# Varying a minibinder against a DUF4286 family protein

The surface this binder covers is a stretch of β-sheet, bordered by loops and a helix, on a DUF4286 family protein from Ornithobacterium rhinotracheale. It presents both hydrophobic and polar side chains to a helical minibinder of 69 residues.

Target sequence: MDGKIISFLHLNMKIYNITFIVENSVENDFLDWLKNEHIQKLQETNCFGKARLTKICAQQDPNSKNYSLQLEEKDNLLATYLKDFAPKLKHEIMIKFANRVLFFETELEHLHDF

Starting binder: SILREIVEALKEAHEKGGIDVDKTMKEVAGEDLDTFPVKALLQIFKLAKADGDSEEEILRILAELEERR

Co-folded model of the target and the binder:
Amino acid sequence: MDGKIISFLHLNMKIYNITFIVENSVENDFLDWLKNEHIQKLQETNCFGKARLTKICAQQDPNSKNYSLQLEEKDNLLATYLKDFAPKLKHEIMIKFANRVLFFETELEHLHDF
Amino acid sequence: SILREIVEALKEAHEKGGIDVDKTMKEVAGEDLDTFPVKALLQIFKLAKADGDSEEEILRILAELEERR
């Protein structure tokens, strides 16, 4: 019974992934802004825990660099983030970088760590 | 905009039985194929397809990107 209760109450954490396609001309400005300004705004929503920024090493176009920002959902608040915060925070990226940074989101479900 | 024309052409190709993204982008974009936004949209299509996303899901992603402009 206790094992079944623990499994039933153990909700799967979501991971919110943002993939960025970044024109070479703005890469350094984008990374500095993301690390030093934008990530703080994401964290201040209190919807996310751990964040991990990675570079996508496969080179598909010499004129761009691609990055993944993965944000672990905190307290089942991803739906709240998407409704209440995401429109403004995504708009800030578009204002700052216009068409020189494109991005798209993927919702992932954590299954297991090994 | 050229991105809107591309997304609409990709939707049409999907309705006709399948997307050949390289062919469709060459036909619609022409000389604009070398611009960053068009190349980035092509990259997004290919990345999502490699991950196993359906054409329908990829089109939803691309339509949202075009709408953000």

Nothing here is measured: the structures and the outcomes are all computed predictions. Each round changes the best design so far and is compared with it.

## Round 1: D34E

Binder Asp34 sits in a loop, with no steady target contact. In silico, D34E should lower affinity. The variant cannot be placed reliably on the target, so contacts do not explain the loss. Asp34 stays.

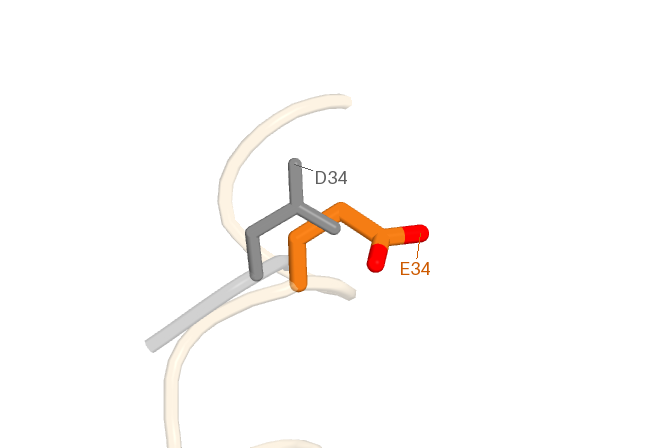
D34E, with the old side chain gray and the new one orange; target residues, blue in other close-ups, are too distant to appear. Only one of the repeated predictions is pictured each time, with dashes for its possible hydrogen bonds; the text follows the consensus of the predictions, so the two can differ.

## Round 2: L65F

Binder Leu65, in helix 4, grazes target Phe103. With L65F, predicted affinity is diminished. No dependable binding geometry emerges, perhaps because an aromatic ring is too bulky here. The change is dropped.

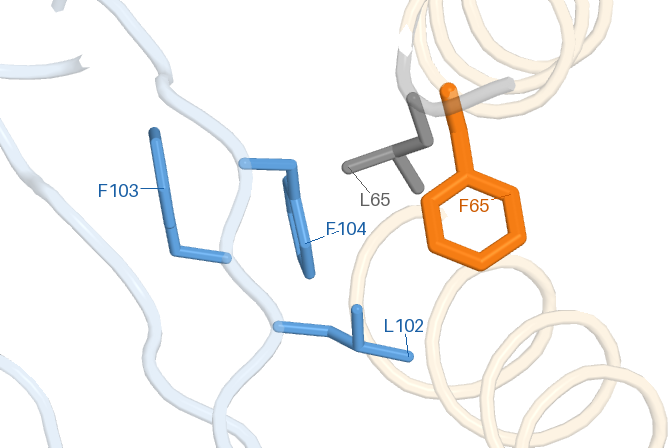
L65F beside target Leu102, Phe103 and Phe104.

## Round 3: F36Q

Binder Phe36, in helix 3, rests against target Ile21, Val22, Glu23, Ser64, Asn99 and Arg100. F36Q is predicted to give a poorer binder. Its placement becomes uncertain, suggesting that a flexible amide cannot replace the ring's broad nonpolar face. Phe36 stays.

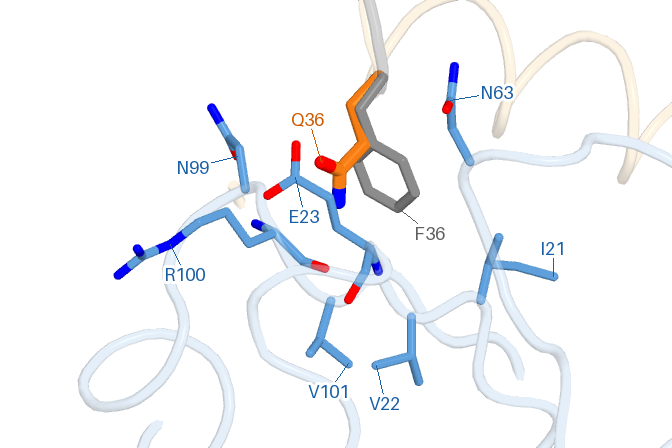
F36Q laid onto the earlier design's pose, near target Ile21, Glu23, Asn99 and Arg100.

## Round 4: K39R/R69Q

Binder Lys39, in helix 3, lies against target Asp61 and forms a salt bridge with it, while the binder's terminal Arg69 brushes target Asn99. Under K39R/R69Q, computed affinity moves sharply upward, and both changes are carried forward.

Arg39 keeps the salt bridge, and Gln69 still only brushes Asn99. Arginine's guanidinium group may pair better with the carboxylate, but this round cannot divide the credit between the changes.

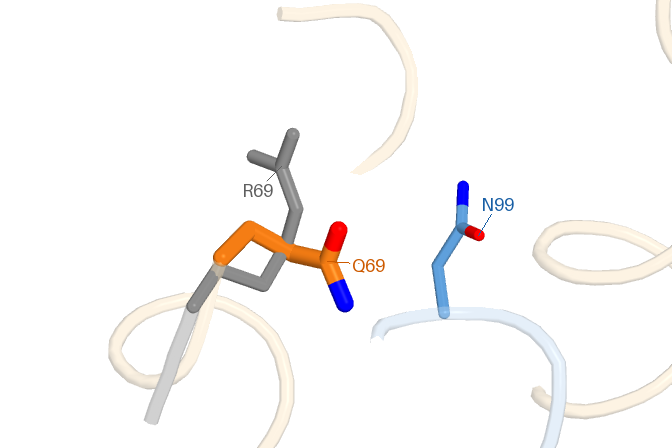
R69Q beside target Asn99.

## Round 5: L47I

Binder Leu47, in helix 3, lightly touches target Thr19, Ile21, Ile56, Asn66 and Phe104. In silico, L47I should raise affinity, and it is kept. Ile47 settles against target Thr19, Gln59 and Asn66. The two side chains are the same size, so the gain probably comes from branching nearer the backbone.

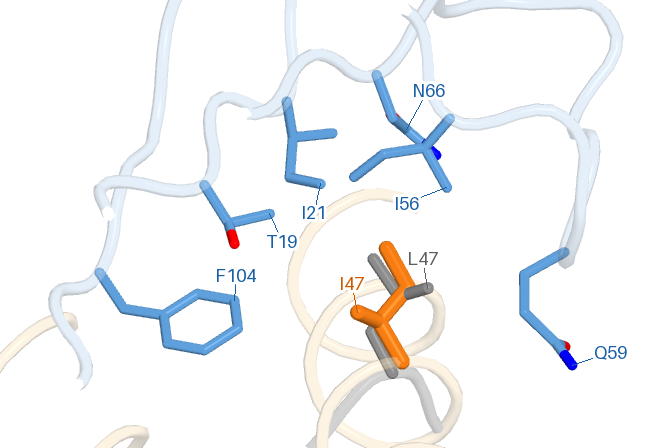
L47I among target Thr19, Gln59, Asn66 and Phe104.

## Round 6: K16N/I47L

Binder Lys16, in helix 1, has no lasting target contact, while Ile47 meets target Thr19, Gln59 and Asn66. With K16N/I47L, predicted affinity is diminished, and neither change is kept.

Asn16 also lacks a steady partner, and Leu47 loses its packing against Thr19. Since I47L reverses the previous round, it is the likelier cause, though K16N may contribute.

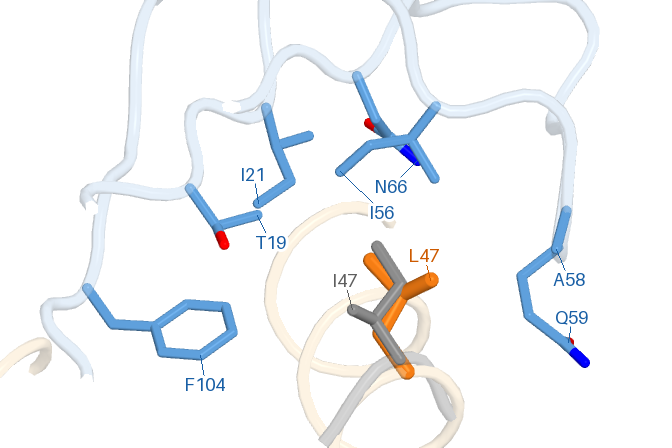
I47L near target Thr19, Gln59 and Asn66.

## Round 7: D53L

Binder Asp53, in a loop, just reaches target Thr106. D53L is predicted to give a better binder and is carried forward. Leu53 packs against Thr106, although binder Arg39 loses packing against target Asp61. A nonpolar side chain plausibly suits the threonine's methyl group better than a carboxylate does.

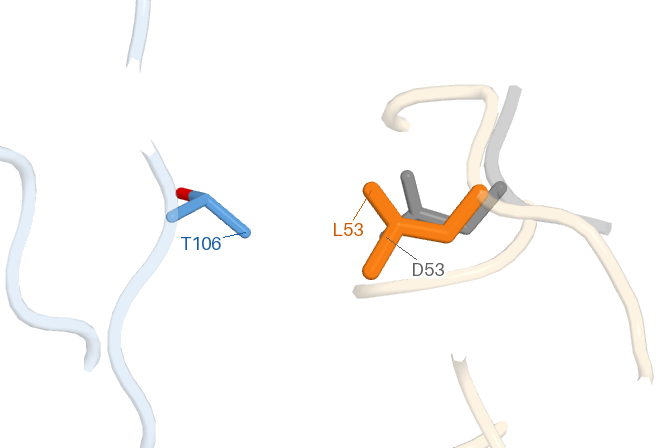
D53L beside target Thr106.

## Round 8: L53F

Binder Leu53 rests on target Thr106. Under L53F, modelled affinity moves downward, so Leu53 stays.

Phe53 still meets Thr106, and binder Pro37 gains contact with target Asn99. However, binder Lys46 and Ile47 lose target Gln59, and Ile47 also loses target Thr19. The larger ring may shift how helix 3 sits.

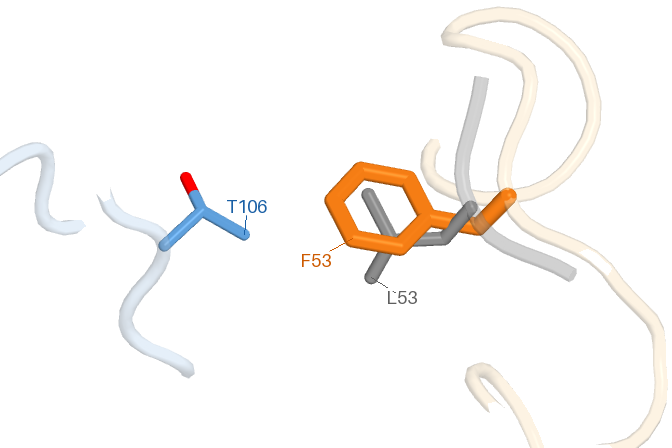
L53F beside target Thr106.

## Round 9: I47T

Binder Ile47 lies against target Thr19, Gln59 and Asn66. In silico, I47T should lower affinity greatly, and it is dropped.

Thr47 leans on target Phe104 instead, and binder Lys46 loses target Gln59. Threonine branches as isoleucine does but is shorter and polar, so this site appears to need nonpolar volume as well as shape.

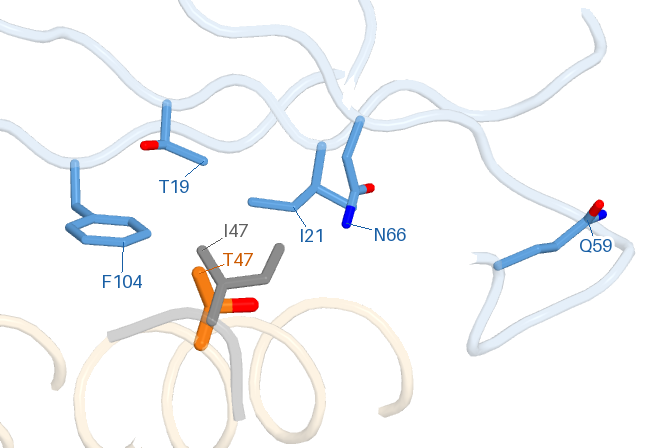
I47T among target Thr19, Gln59, Asn66 and Phe104.

## Round 10: F36I

Binder Phe36 spans the target patch that includes Ile21, Glu23, Asn99 and Arg100. With F36I, predicted affinity is greatly diminished, and Phe36 stays. The variant has no reliable bound arrangement. Hydrophobicity alone seems insufficient, as isoleucine lacks the ring's reach and flatness.

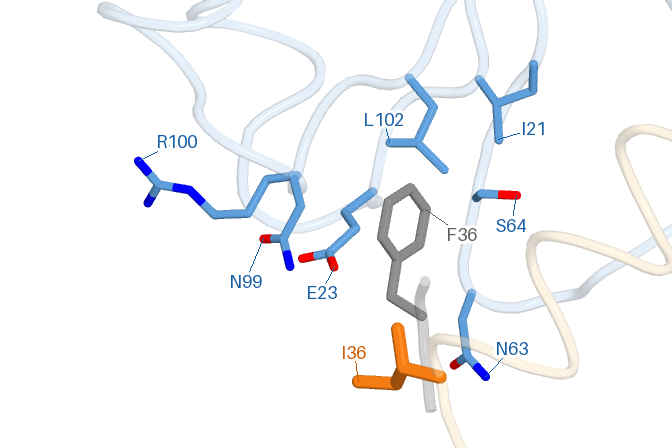
F36I near target Ile21, Glu23, Asn99 and Arg100.

## Round 11: L65Y

Binder Leu65 makes only glancing contact with target Phe103. L65Y is predicted to give a much poorer binder and is set aside.

Tyr65 reaches target Leu102, but binder Ala40 loses target Ile21, and binder Glu64 loses its salt bridge to target Lys90. As with phenylalanine, a ring here probably disturbs the wider fit.

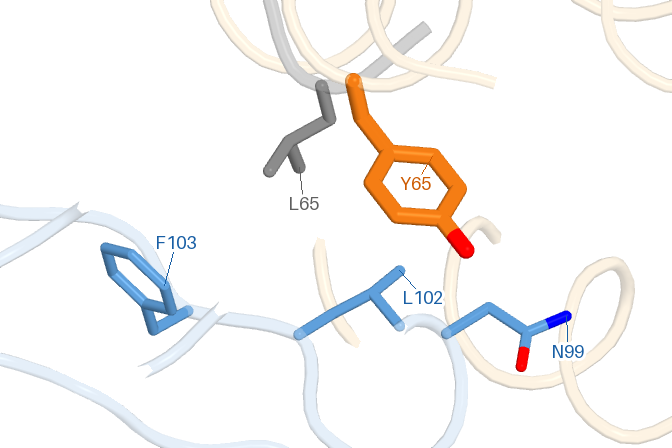
L65Y beside target Asn99, Leu102 and Phe103.

## Round 12: R39L

Binder Arg39 forms a salt bridge with target Asp61. Under R39L, computed affinity moves downward, so Arg39 stays.

Leu39 touches target Asp61 and Asn63 but offers no charge. The bridge from binder Glu64 to target Lys90 also disappears. The new packing apparently cannot repay the lost charge pairing.

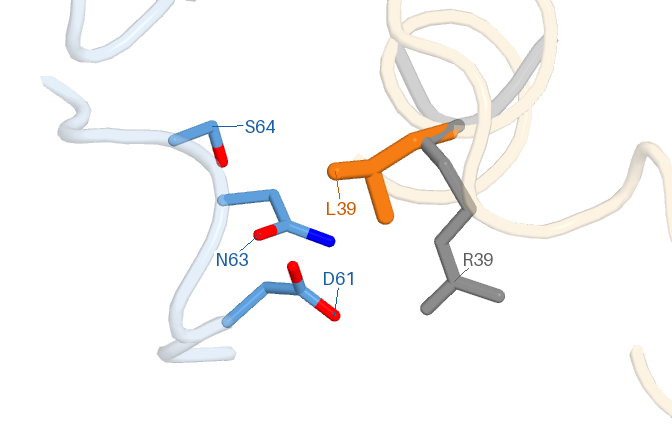
R39L near target Asp61, Asn63 and Ser64.

## Round 13: F36I/R39N

Binder Phe36 covers the patch around target Ile21 and Arg100, while Arg39 pairs with target Asp61. In silico, F36I/R39N should lower affinity greatly, and both changes are dropped.

The binder's position is too uncertain to assign contacts. F36I alone already causes a large predicted loss, so the share due to Asn39 is unknown.

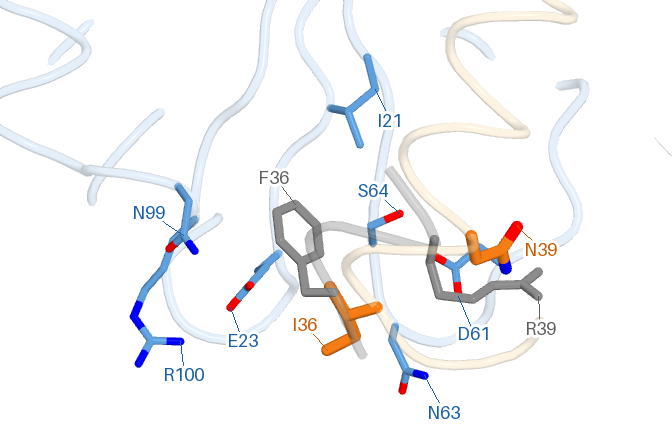
F36I/R39N near target Ile21, Glu23, Asp61 and Arg100.

## Round 14: L65V

Binder Leu65 skims target Phe103. With L65V, predicted affinity is improved, and the change is kept.

Val65 packs against target Leu102. Binder Gln69 trades a hydrogen bond to target Asn99 for contact with Leu102, and binder Pro37 meets Asn99. Given that both aromatic replacements fare poorly, a smaller side chain may let helix 4 sit more snugly.

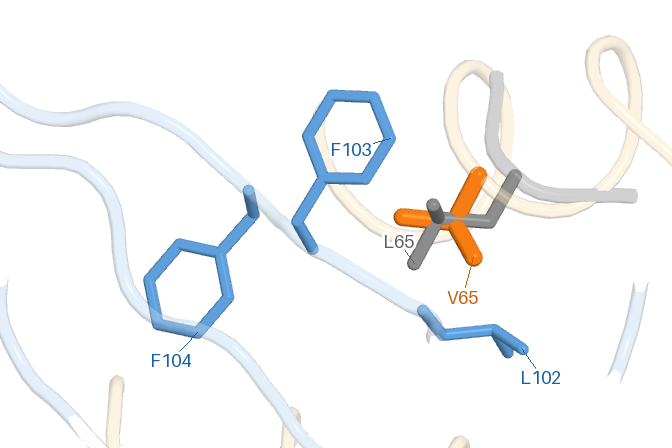
L65V beside target Leu102, Phe103 and Phe104.

## Round 15: Q69V

Binder Gln69 now rests on target Leu102. Q69V is predicted to bind on par with the best design so far, which keeps Gln69. Val69 contacts target Asn99 and Leu102, while binder Pro37 loses Asn99. These shifts may cancel, or the chain end may simply tolerate either residue.

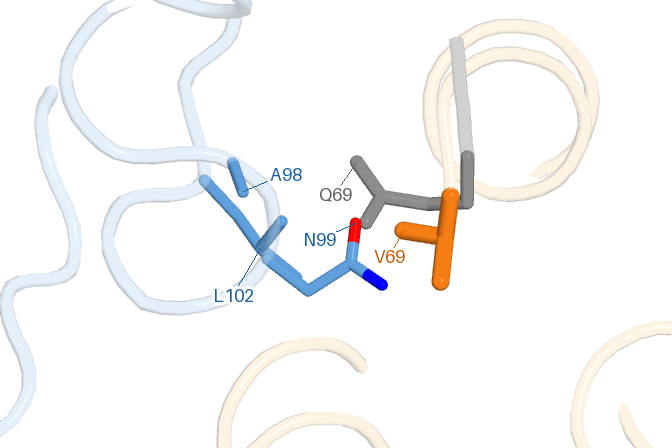
Q69V near target Ala98, Asn99 and Leu102.

## Round 16: F36L/Q43T

Binder Phe36 covers its broad patch around target Ile21, and Gln43, also in helix 3, touches target Ile21 and Asp61. Under F36L/Q43T, modelled affinity moves steeply downward, and neither change is kept.

Leu36 retains only target Glu23 and Arg100, while Thr43 meets target Ile21 and Gln60. Binder Ala40 loses Ile21, and binder Lys46 and Ile47 lose target Gln59. Earlier rounds make the missing ring a plausible cause, but neither change is tested alone.

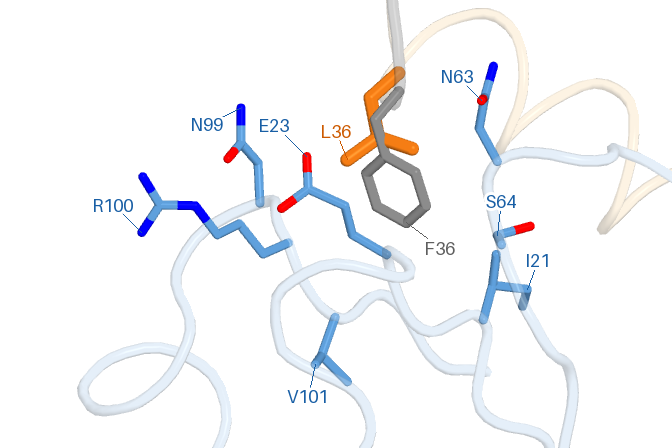
F36L near target Ile21, Glu23, Asn99 and Arg100.

## Round 17: R39M

Binder Arg39 pairs its charge with target Asp61. In silico, R39M should lower affinity, so Arg39 stays.

Met39 touches Asp61 without a salt bridge, and binder Lys46 and Ile47 lose target Gln59. Together with R39L, this suggests that a nonpolar chain, even a long one, cannot replace the positive charge.

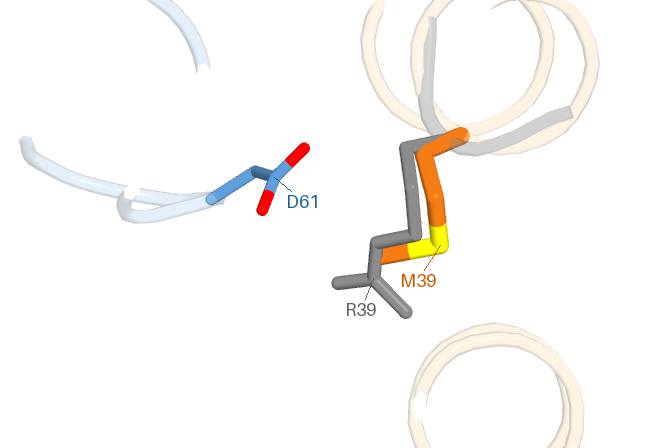
R39M beside target Asp61.

## Round 18: Q43L

Binder Gln43 lies against target Ile21 and Asp61. With Q43L, predicted affinity is retained at about the same level, and the change is not adopted. Leu43 keeps both contacts and adds target Gln59, which suggests that the amide is dispensable when a side chain of similar size fills the space.

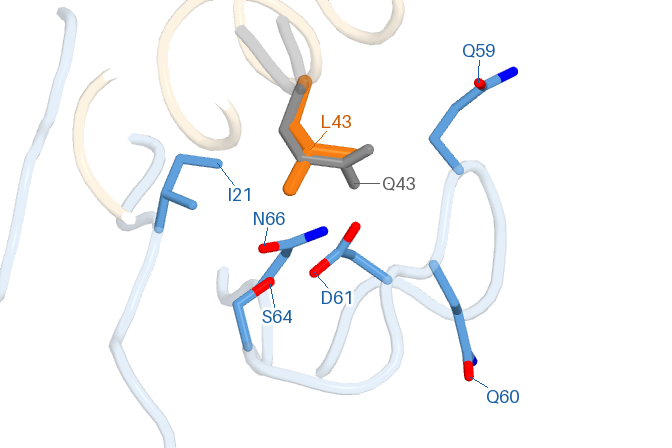
Q43L among target Ile21, Gln59, Gln60 and Asp61.

## The best design overall

The design from round 14 ranks best. It carries K39R/L47I/D53L/L65V/R69Q, has a confidently modelled interface, and is predicted to bind far better than the start.

Final binder: SILREIVEALKEAHEKGGIDVDKTMKEVAGEDLDTFPVRALLQIFKIAKADGLSEEEILRILAEVEERQ

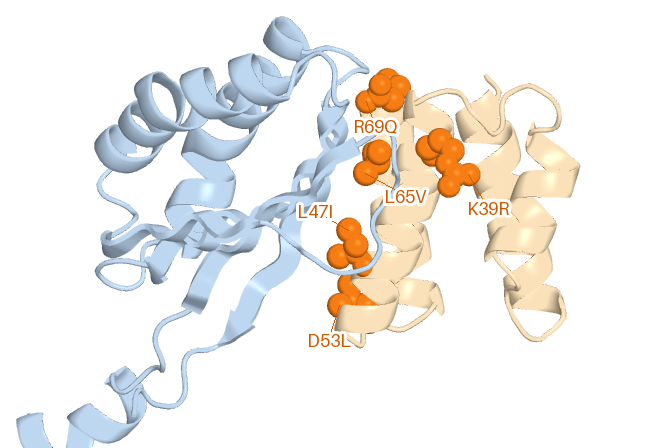
The final complex, with the target pale blue, the binder pale orange and the side chains that differ from the start as orange spheres.

## What this target wants from a binder

Binder helices 3 and 4 carry the modelled interface. In helix 3, the predictions favor phenylalanine at position 36 for broad packing, positively charged arginine at 39 opposite target Asp61, and isoleucine at 47 against target Thr19, Gln59 and Asn66. Farther along, they favor modest aliphatic side chains: leucine at loop position 53 on target Thr106, and valine at 65 on target Leu102. Position 43 accepts glutamine or leucine, and position 69 glutamine or valine.

Binder Ala40, Ile44, Ala48 and Ile61 together cover target Ile21, Leu102 and Phe104. Binder Arg68 hydrogen-bonds to the backbone of target Phe103 and pairs with target Glu105. These positions are not varied, so their preferences remain untested.

The predictions disfavor losing the ring at binder position 36, removing the charge at 39, putting a small polar residue at 47, and placing aromatic rings at 53 or 65. They also favor aspartate over glutamate at 34, a reminder that a conservative change can carry a cost even at a residue with no steady target contact.